# Mutational analysis of an antibody Fv against a colicin-like immunity protein

## The starting design

The starting design is an antibody Fv modelled against the strands and adjoining loops of the self-protective colicin-like immunity protein from Actinomycetes, possibly a single domain of it. Structures and outcomes are both computational: each verdict rests on how a predicted interface scores, not on an assay.

Target sequence: MVLAEMLRPPLDEFLTGELDDSVCAQLLTAIEQLQTGRRYFTYNAFNVLLDAELDTATVEDEFDVDRQTTVALNEFRTLLRFLKGS

Starting Fv: VH: QVQLQQSGPRLVRPSQTLSLTCAISGDSDLSVQIFWSWIRQSPSRGLEWLGRTLDENGRSDDYAVSVKSRITVNPDTSRNQFTLQLNSVTPEDTALYYCARVVKEPFRSKRAFDYWGQGTLVTVSS VL: QSALTQPASVSGSPGQSITISCTGTSSDIGKYKAISWYQQHPDKAPKVLLYEVSKRPSGVSSRFSGSKSGNTASLTISGLQAEDQADYHCSSFPRDKIYVFGGGTKLTVL

Folding the sequences together gives this model.
């Protein structure tokens, strides 16, 4: 896992600005239930796409969709679990 | 396809709460986000977005600054509908009210209201 | 007060092309692709014509086209027809206001 590459905008902005216990639980549950297809979640300033076929999670800026960060789905789950435990 | 059918009173007294309902029919798609909005229209202000809500894929309930202190938009998934409540109305809230849908697809800047209710003219008067 | 400026009215003859402008700032038009246009006939709800500046939903005639240059979005209607007589609204999706609409343009077909 390359932490510095994961902590770039808008992923780092989502994690610091919008991730609380309920959002974190919502995403972790969705990752665990995701077997096929895609799940798309929208929050205030950012959106999250979980993609089982590409095995990725992408955080996009709600207001500028060209701003996005894609990471491996497993790495996203690990990061969420770490931040929830913190 | 999707249909939006509105209901609610046409006359409301000042200081009361305006309540409108929008009934939804049609299929859903979990690969996109659907937003349910209220928009009003008057000769002096034109079209004015008031607020939106979503069912369960995320957490984003946004309201226009002009009504933020007085408005609630609530889903009622058990009845396939959503509601508008606007408290403490004045004659300046007299308008034609619409409910409308937005479908947000990943990585697209599609924010258009693709289906609209029929409109409800609400008069706020003593 | 509308955040986006449209001409109050425009007119044209059948068969001609007309263009309706929608002008804002860099923070509501210039930086964003989420610009839409709506047609509204009397006593009817608005109907989307264009989204993402220039994209047409299924069922919307190719006579309707859109563009953006700087802080101005434009709707162009080619081959003007009598049924095009309506009100036209633009909208954008700026970060600080979520949705804003233009003041509307009444198109008269002469």
């Amino acid at each position: 896992m390359v932490l510095a590459e994961m902590l770039r905008p808008p992923l780092d902005e989502f994690l610091t600005g919008e991730l609380d216990d309920s959002v974190c639980a919502q995403l972790l549950t969705a990752i665990e239930q995701l077997q096929t297809g895609r799940r798309y979640f929208t929050y205030n300033a950012f959106n999250v796409l979980l993609d089982a076929e590409l095995d990725t999670a992408t955080v996009e800026d709600e207001f500028d969709v060209d701003r996005q960060t894609t990471v491996a789905l497993n790495e996203f789950r690990t990061l969420l679990r770490f931040l929830k435990g913190s | 396809q999707v249909q939006l059918q509105q209901s609610g009173p046409r006359l409301v007294r000042p200081s009361q709460t305006l309540s409108l309902t929008c009934a939804i029919s049609g299929d859903s798609d979990l690969s996109v986000q659907i937003f349910w909005s209220w928009i009003r229209q008057s000769p002096s202000r034109g079209l004015e977005w008031l607020g939106r809500t979503l069912d369960e894929n995320g957490r984003s309930d946004d309201y226009a600054v002009s009504v933020k202190s007085r408005i609630t938009v609530n889903p009622d998934t058990s009845r396939n509908q959503f509601t508008l409540q606007l408290n403490s109305v004045t004659p300046e809230d007299t308008a034609l009210y619409y409910c409308a849908r937005v479908v947000k697809e990943p990585f697209r800047s599609k924010r258009a209201f693709d289906y609209w209710g029929q409109g409800t003219l609400v008069t706020v008067s003593s | 007060q509308s955040a986006l400026t449209q001409p109050a009215s425009v007119s044209g003859s059948p068969g001609q092309s007309i263009t309706i402008s929608c002008t804002g700032t860099s923070s509501d038009i210039g930086k964003y692709k989420a610009i839409s246009w709506y047609q509204q006939h009397p006593d009817k709800a608005p109907k989307v014509l264009l989204y993402e500046v220039s994209k047409r939903p299924s069922g919307v005639s190719s006579r309707f086209s859109g563009s953006k240059s700087g802080n101005t979005a434009s709707l162009t209607i080619s081959g003007l027809q009598a049924e095009d007589q309506a009100d036209y609204h633009c909208s954008s999706f700026p970060r600080d206001k979520i949705y804003v609409f233009g003041g509307g343009t009444k198109l008269t077909v002469l």

Binder residues are marked HC (heavy chain) or LC (light chain), and numbering is sequential along each chain. In CDR-H2, HC N57 and R59 form backbone hydrogen bonds with target T42, a strand residue also contacted by HC Q33 and F35. In CDR-H3, HC K104, P106 and F107 cover the strand surface around target Y40, L49 and E60. HC R52 and R111 form salt bridges with target E62, while LC Y32, F93, R95 and I98 surround target F63.

Each variant is made from, and compared with, the current lead, initially this design.

## HC F107K

HC F107K, in CDR-H3, is predicted to be deleterious and is not retained. Phenylalanine lies against target L49, T58 and Q68, whereas lysine keeps only the backbone hydrogen bond to target E60. Elsewhere, contacts appear at target N44 and some are lost at E62 and F63. A flexible, charged chain probably covers this partly nonpolar surface less well than a ring.

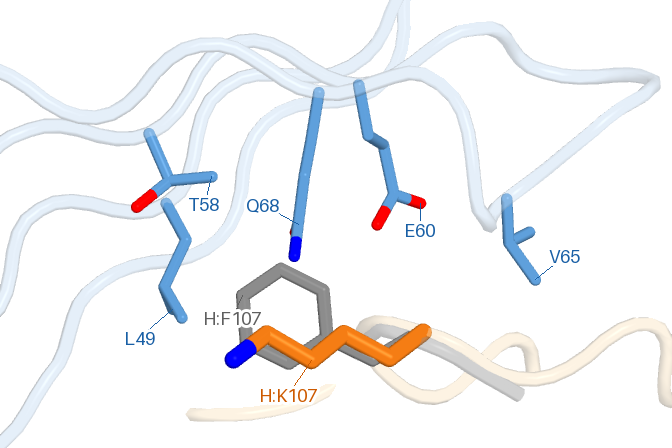
HC F107K, with the old side chain in gray, the new in orange, and target L49, T58, E60, V65 and Q68 in blue. Here and below, any dashes link polar atoms that lie close in one sampled model; a bond that most other predictions lack is treated as absent in the text.

## HC V103R

The CDR-H3 variant HC V103R scores above the starting design and becomes the current lead. Neither valine nor arginine makes a persistent target contact. However, HC L30 gains a backbone hydrogen bond with target Y40, while LC Y32 loses its packing against target F63. The benefit therefore seems indirect, perhaps arising from a shift in neighbouring loops.

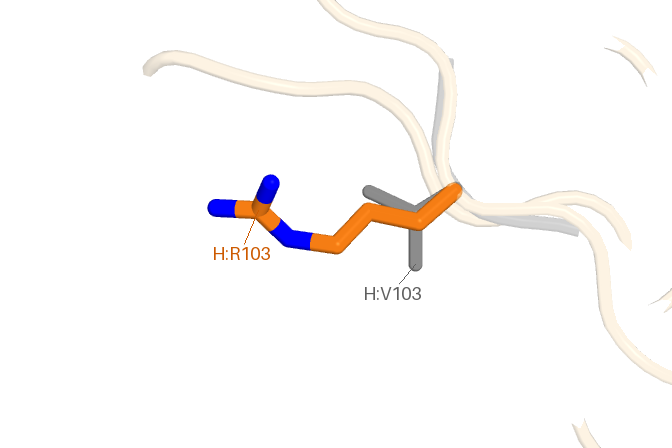
HC V103R, with no target residue near enough to be drawn.

## HC D55L

In CDR-H2, HC D55L is predicted to be strongly beneficial and is carried forward. The position has no stable contact with the target before or after mutation, and the gain in contacts is a salt bridge elsewhere, between LC K33 and target D66. Removing a negative charge may help against an acidic target, but the contacts alone do not explain so large an effect.

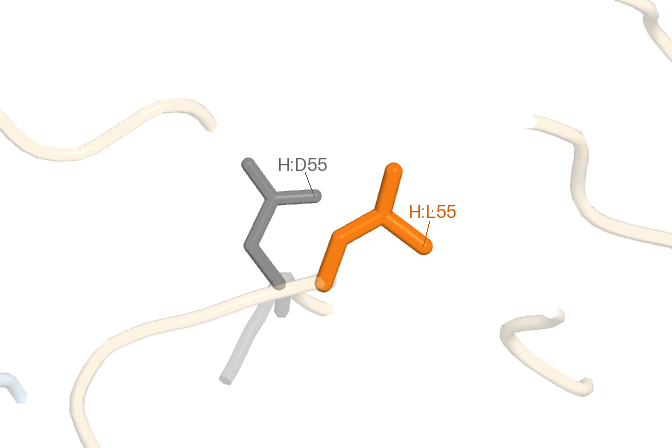
HC D55L, with no target residue within drawing range.

## HC L54F

At the adjacent position, HC L54F scores far below the current lead. Leucine packs against target T42, which phenylalanine only grazes. HC R59 also loses its backbone hydrogen bond to that residue, while gaining contact with target Y43. The larger ring plausibly disturbs the alignment of CDR-H2 with the target strand.

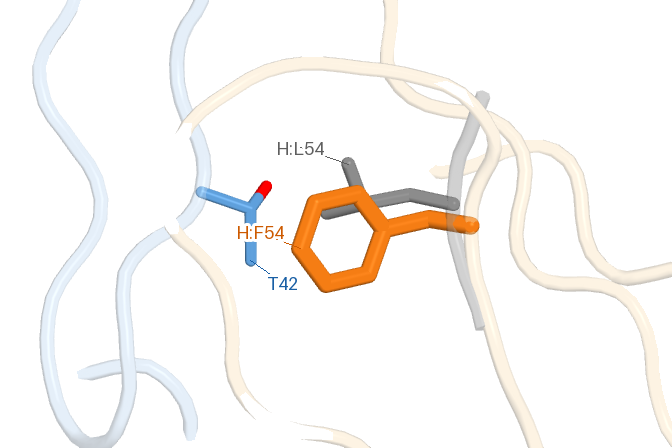
HC L54F beside target T42.

## HC N57R

HC N57R, also in CDR-H2, is predicted to be strongly deleterious. Asparagine hydrogen-bonds to target R39, rests on F41 and pairs with the backbone of T42. Arginine exchanges all of this for a marginal contact with target Q26. Because HC L54 and R59 lose their contacts with target T42 as well, the long side chain appears to dislodge the surrounding loop.

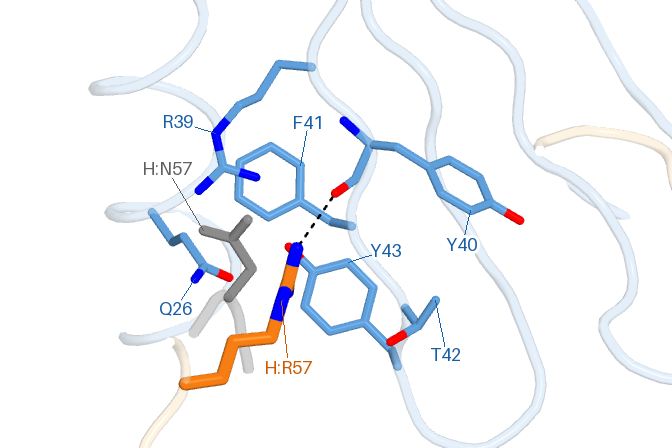
HC N57R with target Q26 and R39 to Y43, the old binder superimposed on the new pose.

## HC Q33I and LC F93D

Together, HC Q33I in CDR-H1 and LC F93D in CDR-L3 score below the current lead. Isoleucine extends the packing at target Y40 and T42 to F41 and N47, but gives up glutamine's hydrogen bond to T42. Aspartate loses most of the aromatic ring's contact with target E62 and F63 and brings negative charge toward an acidic loop. Target E62 gains a salt bridge from HC K110 and loses a hydrogen bond from HC R111. Either mutation could account for the decline.

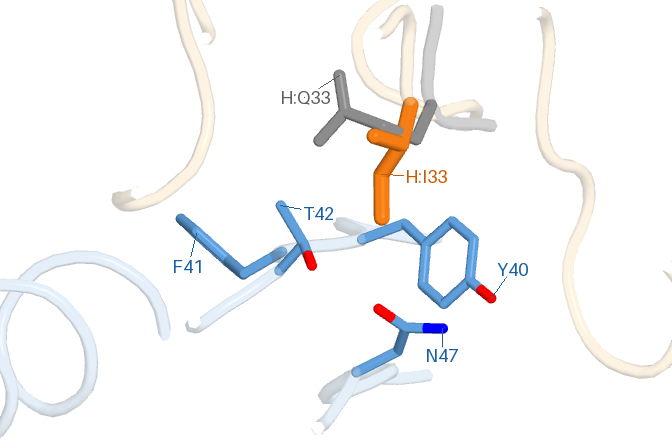
HC Q33I among target Y40, F41, T42 and N47.

## HC F35W

A strongly deleterious effect is predicted for HC F35W in CDR-H1. Both aromatic residues pack against target T42, and nothing changes elsewhere, so the contacts leave the result unexplained. One possibility is that the site has too little room for an indole ring.

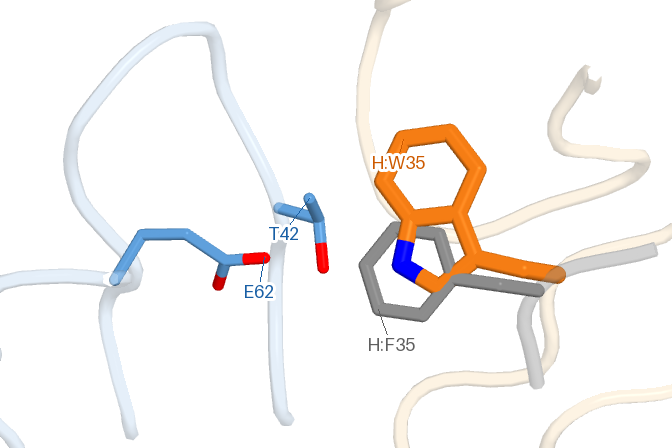
HC F35W with target T42 and E62.

## HC N57W and HC G58R

The CDR-H2 pair HC N57W and G58R scores far below the current lead. Tryptophan settles against target Q26 and Y43, abandoning asparagine's contacts with R39, F41 and T42. Arginine has no consistent contact where glycine lightly approaches the strand. HC L54 and R59 again lose their hold on target T42, although HC R59 gains packing on Y43, and HC S31 leaves target R38. The resemblance to HC N57R suggests that bulk disrupts this loop, though the two mutations are not separated.

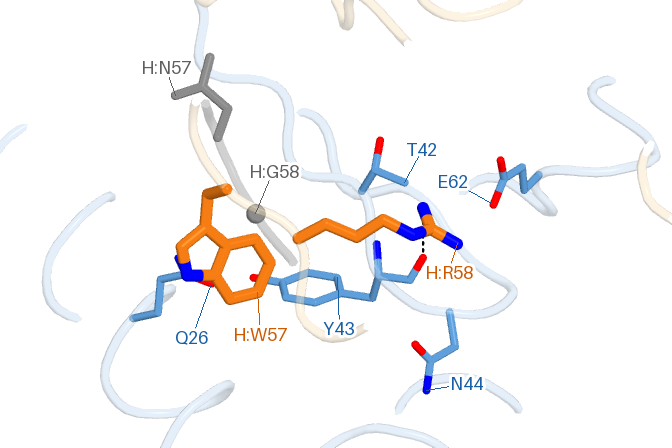
HC N57W and G58R with target Q26, T42, Y43, N44 and E62, the old binder superimposed on the new pose.

## HC L54I and HC S109W

Combining HC L54I in CDR-H2 with HC S109W in CDR-H3 is predicted to be beneficial, and both enter the current lead. Serine scarcely reaches target V65, whereas tryptophan spreads across the target loop at F63, D64 and V65. Isoleucine has less contact with target T42 than leucine does, but unlike phenylalanine it preserves the backbone pairing of HC R59. The salt bridge from LC K33 to target D66 is lost. Added burial by tryptophan is a plausible source of the gain, but neither mutation is tested alone.

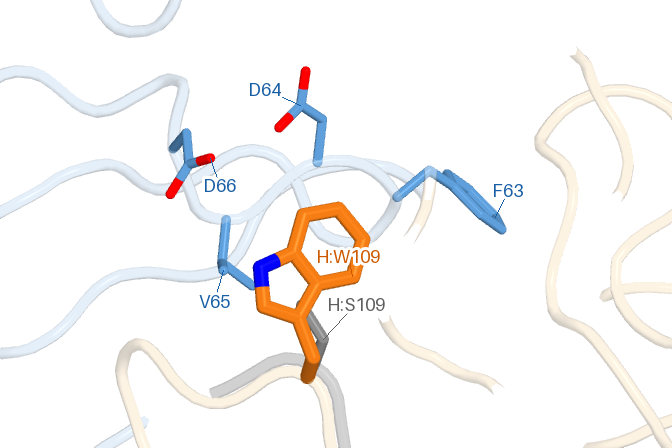
HC S109W alongside target F63, D64, V65 and D66.

## HC P106Q

With HC P106Q in CDR-H3, the design scores far below the current lead. Glutamine packs against target Y40 and L49 just as proline does, so no lost contact explains the drop. Proline restricts the backbone and offers a compact nonpolar surface, and either property may matter here.

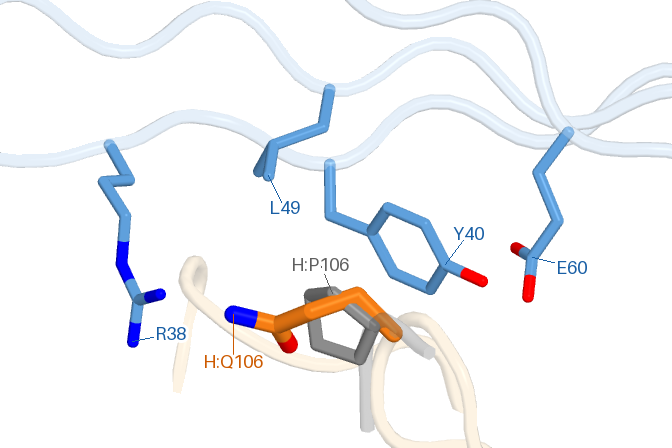
HC P106Q with target R38, Y40, L49 and E60.

## HC F35T and HC P106Y

HC F35T with HC P106Y is predicted to be strongly deleterious. Threonine retains only a trace of phenylalanine's packing, which in the current lead involves target T42 and E62. Tyrosine keeps proline's partners and adds target R38. Several contacts form elsewhere, but hydrogen bonds are lost from HC L30 and K104 to target Y40 and from HC Q33 to target T42. Each position has already proved sensitive in a single mutant, so both may contribute.

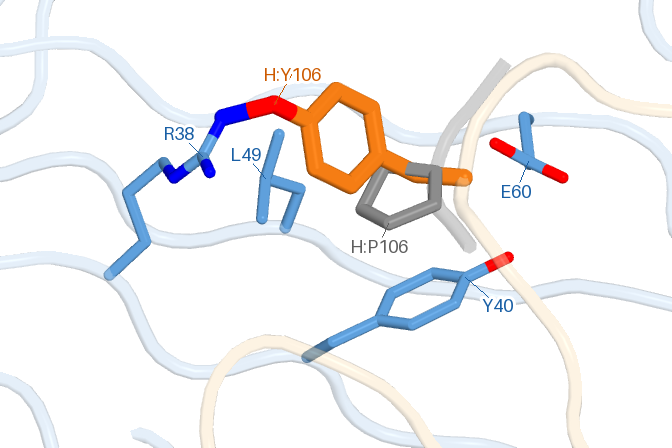
HC P106Y with target R38, Y40, L49 and E60.

## LC Y32L

The prediction for LC Y32L, in CDR-L1, is neutral, and the current lead is unchanged. Tyrosine by now only brushes target F63, and leucine makes no lasting contact. The salt bridge between LC K33 and target D66 returns without evident benefit. The position appears peripheral in this background.

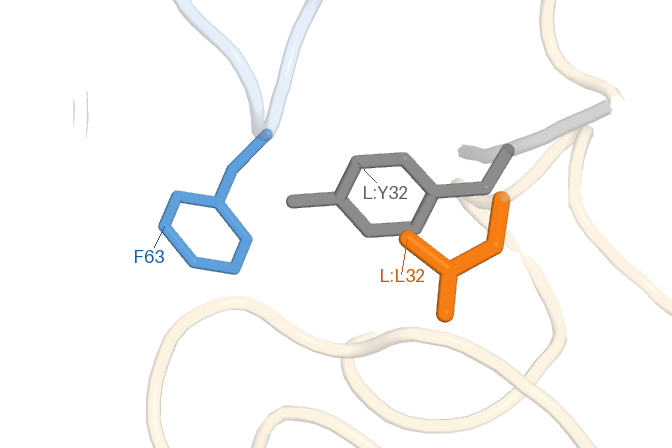
LC Y32L near target F63.

## HC L30I

HC L30I, in CDR-H1, scores below the current lead. Leucine packs against target R39 and forms a backbone hydrogen bond with target Y40, and isoleucine maintains neither. Although the residues are isomers, isoleucine branches closer to the main chain, which may hinder the conformation needed to meet the strand.

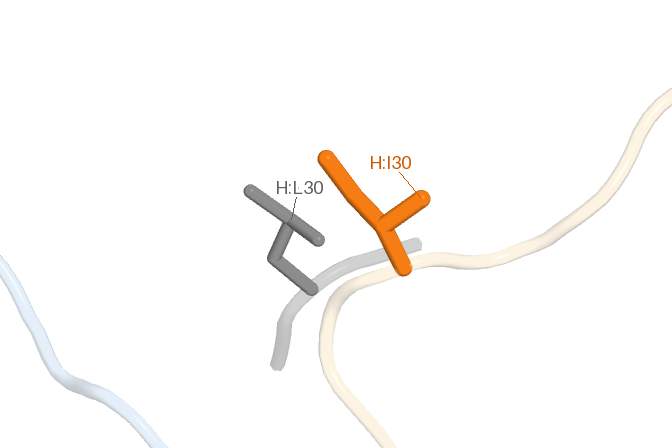
HC L30I, with the old binder superimposed on the new pose and no target residue close enough to show.

## HC K104T

The CDR-H3 mutation HC K104T is predicted to be strongly deleterious. Lysine links target strands through a hydrogen bond to Y40 and a salt bridge with E60. The mutant cannot be placed reliably on the target, so its contacts are unknown. A short, uncharged threonine presumably supplies neither the reach nor the charge that this site favors.

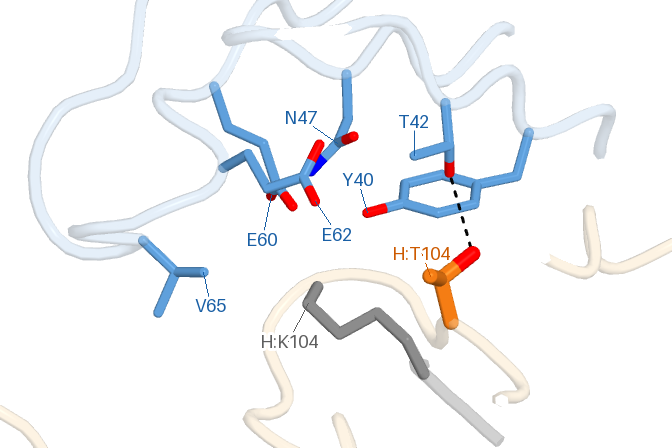
HC K104T with target Y40, T42, N47, E60, E62 and V65.

## HC F107Y and LC I98A

The variant carrying HC F107Y and, in CDR-L3, LC I98A scores below the current lead. Tyrosine keeps the contacts with target L49, E60 and Q68, and replaces packing on T58 with a hydrogen bond. Alanine largely withdraws from target F63. HC K104 gains packing on target Y40, but HC F35 loses target E62 and HC R59 loses its backbone bond to target N44. Poorer coverage of target F63 may be responsible, although a cost from the added hydroxyl cannot be excluded.

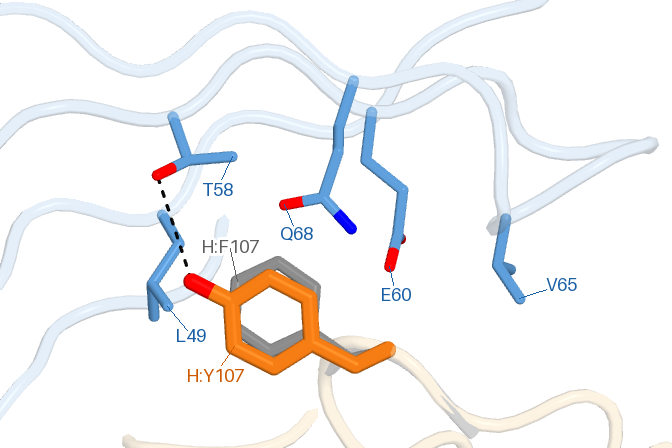
HC F107Y with target L49, T58, E60, V65 and Q68.

## HC Q33M and HC F107S

Pairing HC Q33M with HC F107S gives a variant that scores far below the current lead. Its modelled placement is too uncertain for contacts to be assigned. On chemical grounds, methionine is unlikely to reproduce glutamine's hydrogen bond to target T42, and serine is too small to span target L49, T58 and Q68. Their separate contributions remain unknown.

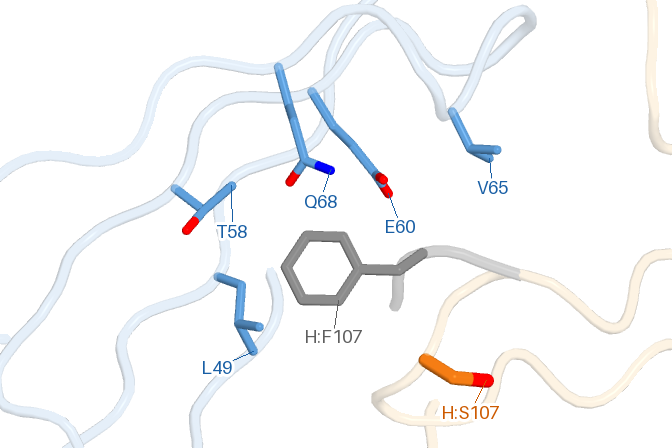
HC F107S with target L49, T58, E60, V65 and Q68.

## HC N57G

HC N57G is predicted to be neutral, so the current lead keeps asparagine. Glycine gives up the contacts with target R39 and F41 but preserves the backbone hydrogen bond with target T42. That bond is absent from both the arginine and tryptophan variants, which suggests that main-chain pairing matters more here than side-chain contacts.

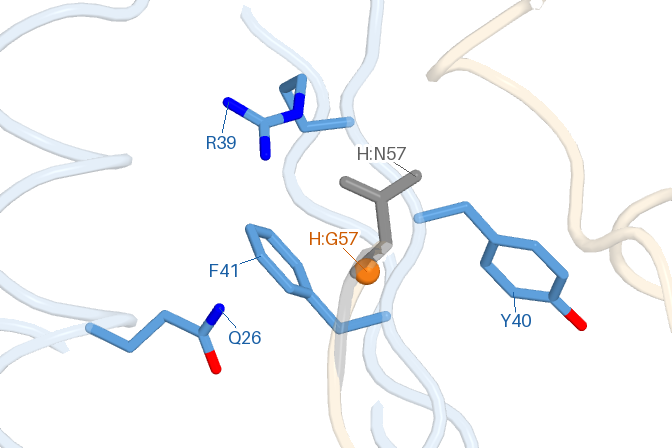
HC N57G with target Q26, R39, Y40 and F41.

## HC D61E

In CDR-H2, HC D61E scores about level with the current lead and is not adopted. Both acidic residues make only glancing contact with target N44, consistent with a rim position that has room for an extra methylene group.

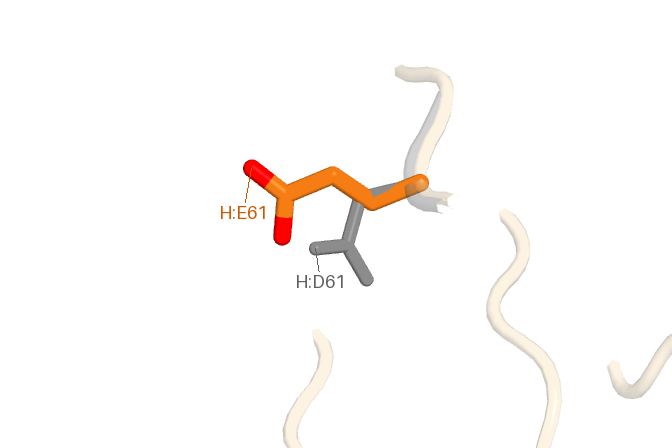
HC D61E, with no target residue near enough to appear.

## The resulting design and the preferences of the target

The best design carries HC L54I, D55L, V103R and S109W with an unchanged LC. It scores far above the start, and its interface is predicted with confidence.

Final Fv: VH: QVQLQQSGPRLVRPSQTLSLTCAISGDSDLSVQIFWSWIRQSPSRGLEWLGRTILENGRSDDYAVSVKSRITVNPDTSRNQFTLQLNSVTPEDTALYYCARVRKEPFRWKRAFDYWGQGTLVTVSS VL: QSALTQPASVSGSPGQSITISCTGTSSDIGKYKAISWYQQHPDKAPKVLLYEVSKRPSGVSSRFSGSKSGNTASLTISGLQAEDQADYHCSSFPRDKIYVFGGGTKLTVL

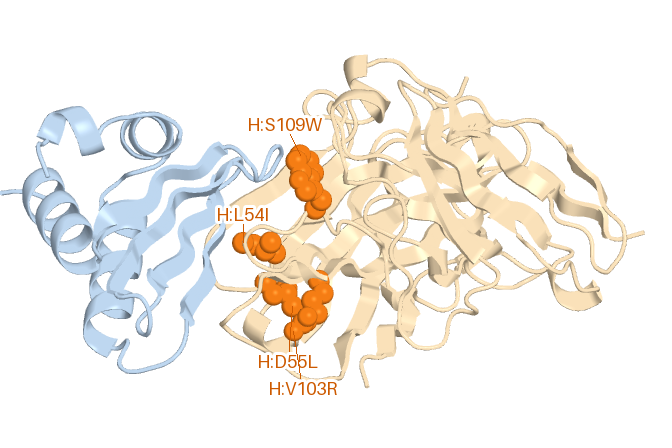
The final complex, with the target in pale blue, the binder in pale orange and the side chains that differ from the start as orange spheres.

The predictions favor a binder whose backbone pairs with the target around Y40 and T42 through HC L30, N57 and R59. Leucine is preferred to isoleucine at HC 30, and a small residue, asparagine or glycine, suits HC 57. Across the strand surface, the clearest preferences are phenylalanine at HC 35, a long cationic lysine at HC 104, proline at HC 106 and an aromatic phenylalanine at HC 107.

At the target loop from D61 to V65, the best design meets acidic residues with HC R52, HC R111 and LC R95, and covers target F63 with HC W109, LC F93 and LC I98. Support for these hydrophobic residues, as for the hydrogen-bonding HC Q33, comes only from paired mutations, and the arginines are untested. HC L55 and R103 are favored without stable target contacts of their own.

The predictions disfavor extra bulk at HC 35 and 57, an aromatic ring at HC 54, replacement of HC K104 or P106, and loss of the ring at HC 107. Above all, they favor keeping the binder's backbone aligned with the target strand.